Researcher: The target is a GNAT family N-acetyltransferase from Actinomycetes: MTNGDQNNDGHGSTVVDAPDHNRYEIHVDGQRAGFAAYIDADNQRIFHHTVVDDQYSGRGLAGELVTAALSRTRDAGKRIVPVCSYVAKFVEKHHEFDDVVDPVTPAALEIAGAENK

The starting binder is: SLEERLRELLVNLFSFMAGNVFPEVLGENKELSRRIVEELVRRFLSNQNSAWQYIKELVKKFYGEKYGENSILMKNTEAFFEYVKMKFAALQ

The two are predicted to dock like this:
């Protein structure tokens, strides 16, 4: 399955849907460089953990990953709950998702905490 | 003992909060993470408001002044702290 993303230098970053692992992954040169993990509850997608490996830091991969993750979440008809600070800071600066962002509540944290441990 | 269970609960909850609020700062620094969580637990058991003030100091220290009380980051951090208080009260 092609992921459709292109890079400018002949090395590709591609955001891959990994629903069996409840996450979006970003791959560089065929290797997973990071992911944005979520839990679905009702019509909400709760983003609780975002990682980009240090060896890839500073290349804009986190922004690319989160942009794709939130766009695809919205396209799937789900609302965004930004538990992870990466996603929270992203939606604070990128307002195209404002109409589908829900506030973080203790109920969402209960769900995210149960999945995380 | 109840005291041991409460401490273990707080360690787990503050570790969860720290991982979500401060991932870039604490991700690879296990010693700093441990010290922050231990201080949060100590303050929380002594005076919950003291723990909250420490959290606000950490946000300011690590992220600067740009995240005021109305920012999504600070609202999330407050929701985390309210969640910790709820779980602590329910266990007692």
């Amino acid at each position: 399955m092609t992921n459709g993303d292109q890079n400018n230098d002949g090395h590709g970053s591609t955001v891959v849907d990994a629903p069996d692992h409840n996450r979006y992954e970003i791959h560089v040169d065929g290797q997973r460089a990071g992911f944005a993990a979520y839990i679905d509850a009702d019509n909400q997608r709760i983003f609780h953990h975002t990682v980009v490996d240090d060896q890839y830091s500073g290349r804009g991969l986190a922004g690319e990953l989160v942009t794709a993750a939130l766009s695809r979440t919205r396209d799937a008809g789900k609302r965004i709950v930004p538990v992870c600070s990466y996603v929270a800071k992203f939606v604070e600066k990128h307002h195209e998702f404002d109409d589908v962002v829900d506030p973080v509540t203790p109920a969402a944290l209960e769900i995210a905490g149960a999945e995380n441990k | 003992s109840l005291e041991e269970r409460l401490r273990e609960l707080l360690v787990n909850l503050f570790s969860f909060m720290a991982g979500n609020v401060f991932p870039e700062v604490l991700g690879e620094n296990k010693e700093l993470s441990r010290r922050i969580v231990e201080e949060l637990v100590r303050r929380f058991l002594s005076n919950q408001n003291s723990a909250w003030q420490y959290i606000k100091e950490l946000v300011k220290k690590f992220y600067g002044e740009k995240y005021g009380e109305n920012s999504i980051l600070m609202k999330n951090t407050e929701a985390f702290f309210e969640y910790v208080k709820m779980k602590f009260a329910a266990l007692q």

Modeller: All structures and binding effects here are computed predictions, not measurements.

Researcher: What happens with V21Y, S71Q, I72N and N76H in the binder? Val21 makes a backbone hydrogen bond to target Ser85, Ser71 grazes target Glu92, and Ile72 rests against target Ala88, Val91 and Glu92. Asn76 hydrogen-bonds to the target's Pro82 backbone and touches its Val104.

Modeller: A large predicted loss, with no reliable binding pose. Making position 72 polar may spoil its packing, but no substitution is isolated.

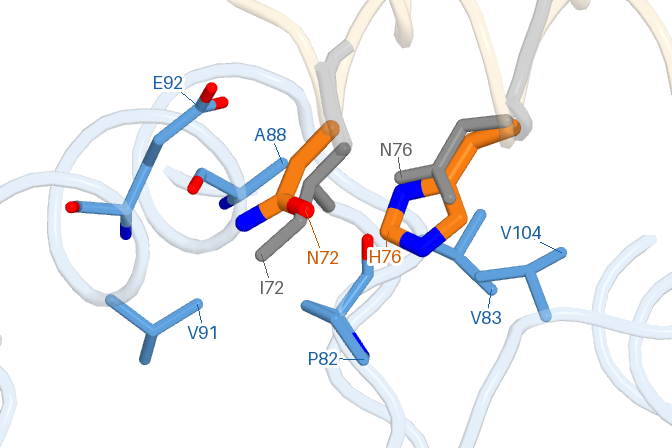
N76H and I72N overlaid on the earlier pose near target Pro82, Ala88 and Val91, with old side chains gray, new ones orange and target residues blue. In every panel, a dashed line is a polar contact in that particular model; the text goes by what most predictions agree on, which may be fewer bonds.

Researcher: And V21A alone, at that Ser85 contact?

Modeller: That gives a predicted loss. Ala21 holds no lasting contact, binder Phe16 leaves target Ala112, and binder Glu24 loses its salt bridge to target Lys89. Valine's bulk probably helps position the backbone.

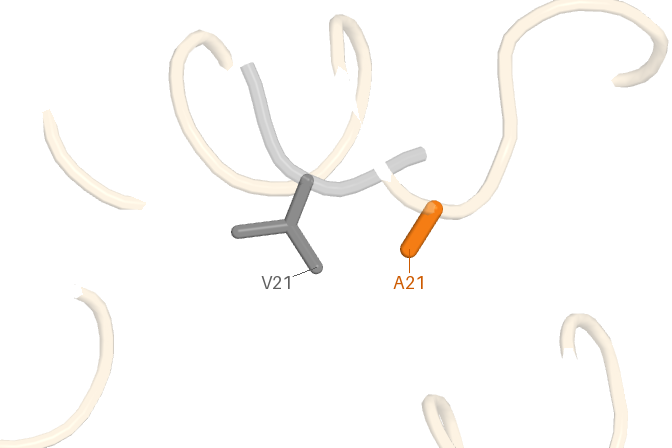
V21A, with the old binder overlaid on the new pose.

Researcher: What about N76T, beside target Pro82 and Val104?

Modeller: A predicted gain, and this becomes the working design. Thr76 keeps both contacts and adds target Val83, while binder Leu73 reaches target Lys89. Threonine's methyl group likely suits the two valines while its hydroxyl preserves the hydrogen bond.

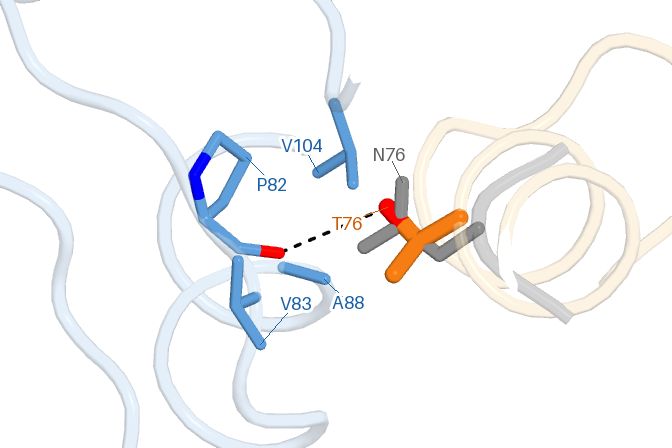
N76T among target Pro82, Val83 and Val104.

Researcher: How do Y63G and I72Y fare? Tyr63 lies against target Lys89, and Ile72 against the same target helix.

Modeller: The predicted loss is large. Gly63 gives up its contact, though Tyr72 keeps isoleucine's partners and adds target Val101. Glycine may weaken the binder's fourth helix, or tyrosine may fit awkwardly.

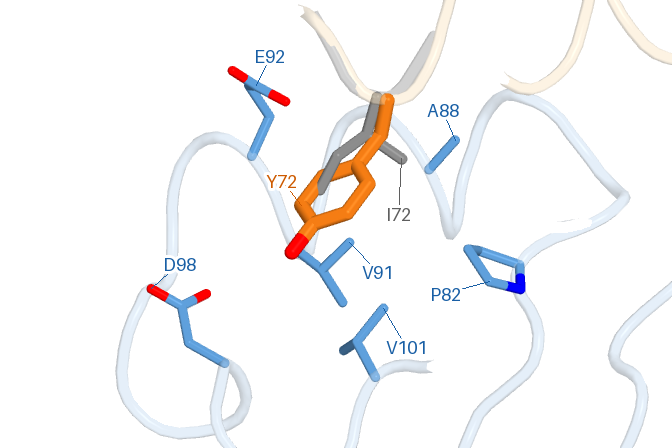
I72Y near target Ala88, Val91, Glu92 and Val101.

Researcher: And E28F with Y83I? Glu28 sits near the like-charged target Asp54. Tyr83 covers target Pro106, Leu109 and Glu110, hydrogen-bonding to the glutamate.

Modeller: They bring a large predicted loss, and the binder's placement becomes uncertain. Losing the broad tyrosine ring may outweigh any relief of charge repulsion.

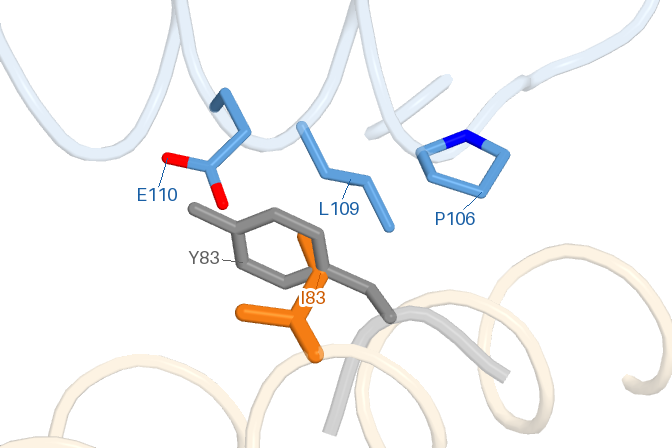
Y83I beside target Pro106, Leu109 and Glu110.

Researcher: Suppose Y83V comes with F16H, where Phe16 touches target Leu109, Ala112 and Gly113?

Modeller: Again a large predicted loss. His16 only brushes the target, and Val83 misses target Glu110. Binder Thr76 loses its hydrogen bond, and binder Met86 leaves target Pro106. The smaller side chains probably cover this surface poorly.

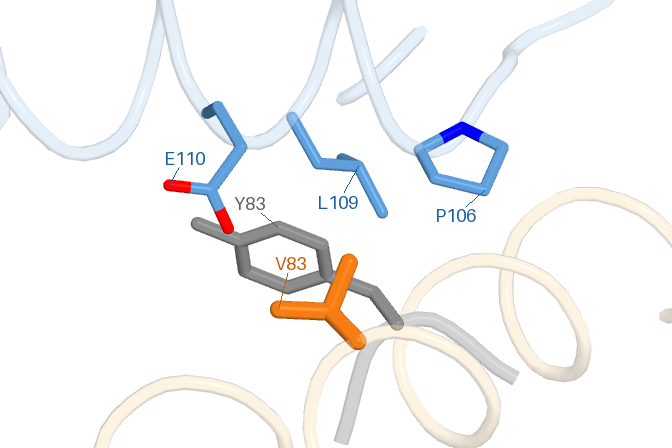
Y83V with target Pro106, Leu109 and Glu110.

Researcher: What of S71H and F80Y? Ser71 skims target Glu92, and Phe80 contacts target Val83 and Leu109.

Modeller: This variant shows a large predicted loss. His71 stays peripheral, while Tyr80 keeps only Leu109. Binder Phe16 loses target Ala112 and Gly113, and binder Val21 loses its hydrogen bond. The added hydroxyl may crowd the site and disturb the binder's first helix.

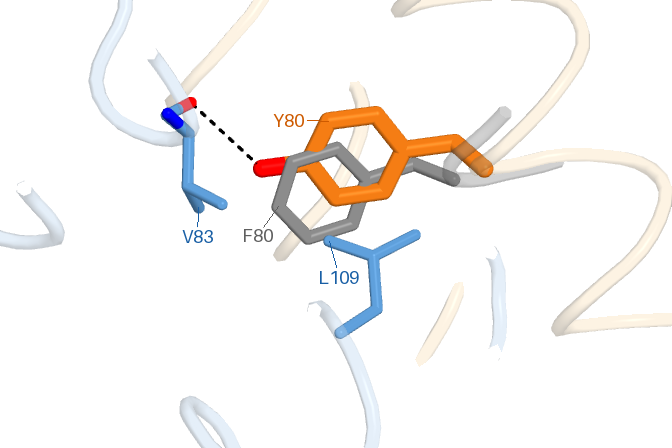
F80Y near target Val83 and Leu109.

Researcher: Consider F16Y, V21S, E28Q and S71D, whose original residues lie by target Leu109, Ser85, Asp54 and Glu92, respectively.

Modeller: A large predicted loss follows, and the pose shifts. Tyr16 moves onto target Val83, Ser21 and Gln28 lack stable contacts, and Asp71 puts negative charge beside target Glu92. Binder Asn20 meets target His49 but loses its bonds to Ser85, which may have anchored the first helix.

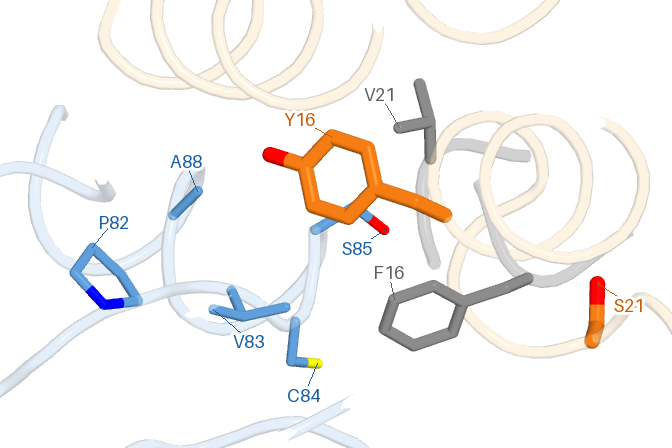
F16Y and V21S near target Val83 and Ser85, with the old binder overlaid on the new pose.

Researcher: And Y67E with F80L? Tyr67, in a loop, leans on target Lys89, while Phe80 spans target Val83 and Leu109.

Modeller: Together they cause a large predicted loss. Glu67 forms no lasting salt bridge with the lysine, Leu80 misses Val83, and binder Tyr83 leaves target Pro106. Reduced packing is the likely cost.

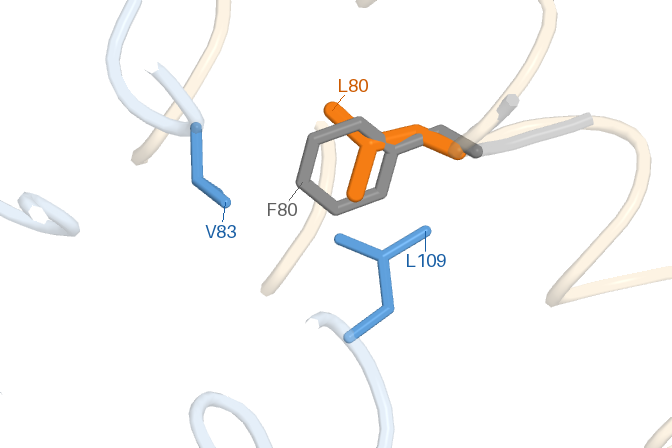
F80L beside target Val83 and Leu109.

Researcher: What do V21H, E28Y, S71K and Y83N do, at positions facing target Ser85, Asp54, Glu92 and Leu109, respectively?

Modeller: They produce a large predicted loss, with no dependable pose. Asparagine seems a poor replacement for Tyr83's broad surface, though any of the four could contribute.

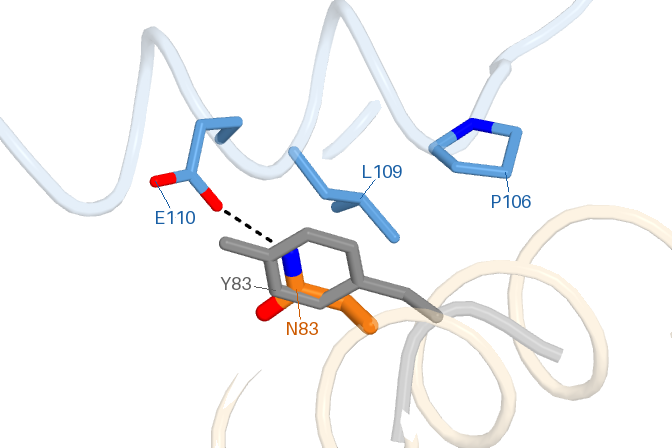
Y83N near target Pro106, Leu109 and Glu110.

Researcher: How about N20Y, L73V, F80V and Y83R? Asn20 touches target Val83 and bonds to Ser85, Leu73 meets target Ser85 and Lys89, and both aromatics contact target Leu109.

Modeller: The result is a large predicted loss, and no clear binding arrangement emerges. Changing three packing residues along the binder's fifth helix plausibly disrupts that face.

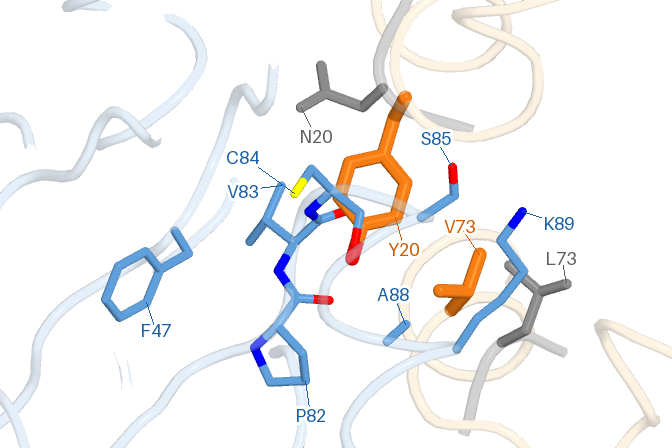
N20Y and L73V overlaid on the earlier pose near target Val83, Ser85 and Lys89.

Researcher: And A79Y alone? Ala79 sits against target Val104.

Modeller: That single substitution gives a large predicted loss. There is no trustworthy pose to inspect, but a snug space for alanine probably cannot hold tyrosine.

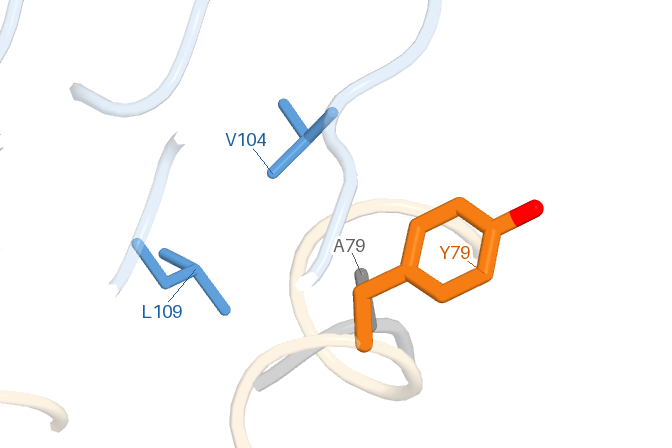
A79Y near target Val104 and Leu109.

Researcher: What about G19Y, N20S, G27S and Q53E? Only Asn20 has steady contacts, with target Val83 and Ser85.

Modeller: The variant brings a predicted gain, so all four enter the working design. Tyr19 lies against target His49 and makes a backbone hydrogen bond to it. Ser20 bonds to the target's His48 backbone and retains the backbone pairing with Ser85. This hold on a target strand likely helps, since Ser27 and Glu53 make no lasting contacts, but individual credit is uncertain.

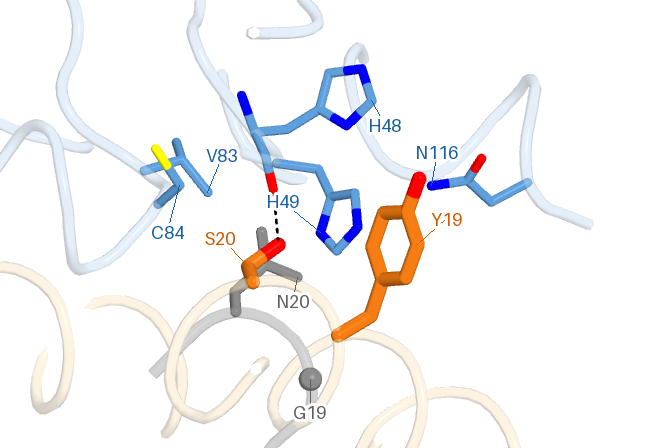
N20S and G19Y beside target His48, His49 and Val83.

Researcher: Take V21I, V25R, I72P and F80K. Val25 has no regular partner, while Val21 meets target Ser85, Ile72 the target's Ala88 helix, and Phe80 target Val83 and Leu109.

Modeller: Here there is a large predicted loss. Ile21 only skims Ser85, Arg25 stays unengaged, and Pro72 retains just target Glu92. Lys80 hydrogen-bonds to the Val83 backbone, but the bonds to target His48 and His49 disappear. Those losses and proline's thinner packing may explain it.

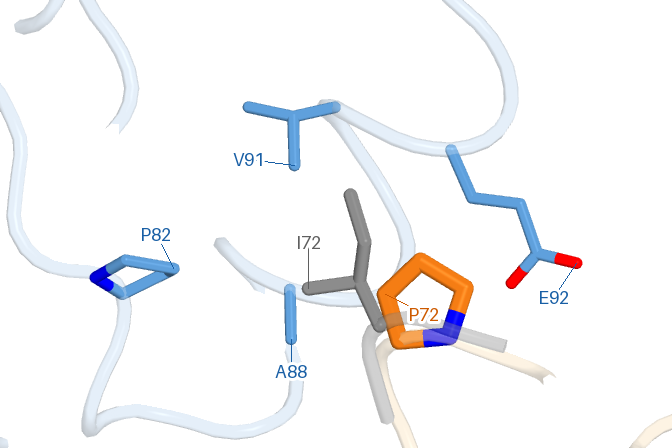
I72P near target Ala88, Val91 and Glu92.

Researcher: And M17I with F80H? Met17 lacks a stable target contact, and Phe80 still rests on target Val83 and Leu109.

Modeller: A predicted gain carries both into the working design. His80 keeps Leu109 and hydrogen-bonds to the Val83 backbone. Binder Leu13 gains target Ala114 and Glu115, and binder Phe16 gains Val83. Histidine may suit this spot by combining a compact ring with a polar group, though Ile17, still without steady contact, could help indirectly.

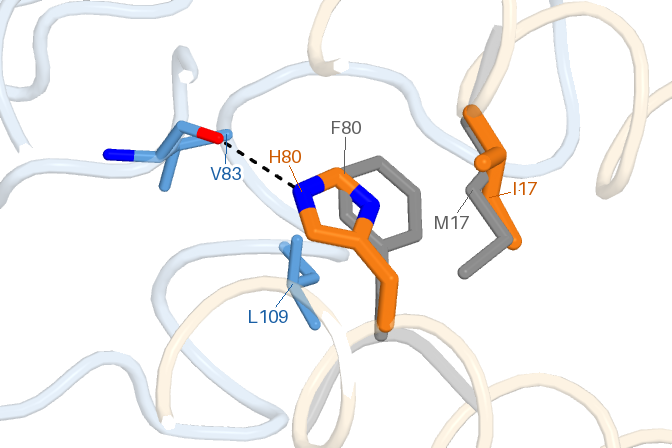
F80H and M17I with target Val83 and Leu109.

Researcher: What happens with F16L, L26I, L73I and Y83A? Phe16 now touches target Val83 and Ala112 through Ala114, and Leu26 has no consistent partner. Leu73 meets target Ser85 and Lys89, and Tyr83 covers target Pro106, Leu109, Glu110 and Ala114.

Modeller: A large predicted loss, without a convincing pose. Removing both aromatic rings probably strips away too much packing.

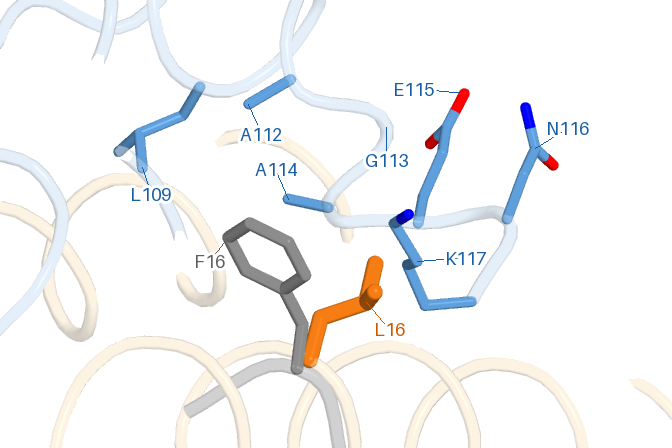
F16L overlaid on the earlier pose near target Ala112, Gly113 and Ala114.

Researcher: Which design is best overall?

Modeller: The working design with M17I, G19Y, N20S, G27S, Q53E, N76T and F80H, a large predicted gain over the start: SLEERLRELLVNLFSFIAYSVFPEVLSENKELSRRIVEELVRRFLSNQNSAWEYIKELVKKFYGEKYGENSILMKTTEAHFEYVKMKFAALQ

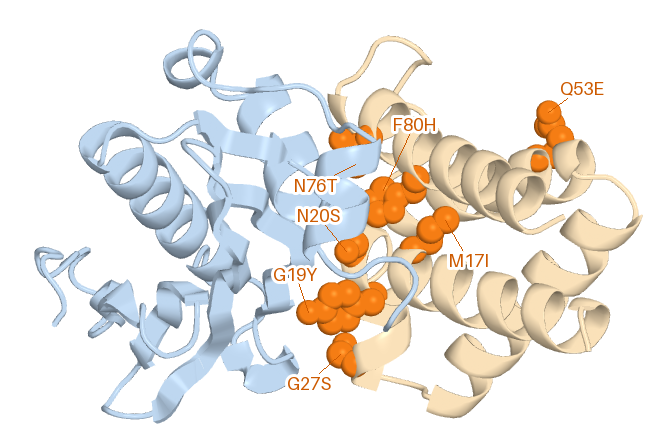
The final complex, with the target pale blue, the binder pale orange and substituted side chains as orange spheres.

Researcher: What does this target want from a binder?

Modeller: The predictions favor nonpolar packing combined with hydrogen bonds to the target's backbone, mainly from the binder's first and fifth helices. Compact polar residues Ser20, Thr76 and His80 reach the backbone of target His48, Pro82 and Val83, respectively, though only threonine's benefit is isolated. On the binder, the predictions also favor aromatic Phe16, Tyr19 and Tyr83, branched Val21, Ile72 and Leu73, and tyrosines at 63 and 67 against target Lys89.

They argue most directly against tyrosine at binder position 79 and alanine at 21. Less certainly, because the substitutions come in groups, they discourage shrinking Tyr83, replacing Phe16 or Ile72, and putting tyrosine, leucine, valine or lysine at 80. An added contact is not enough when established ones are lost.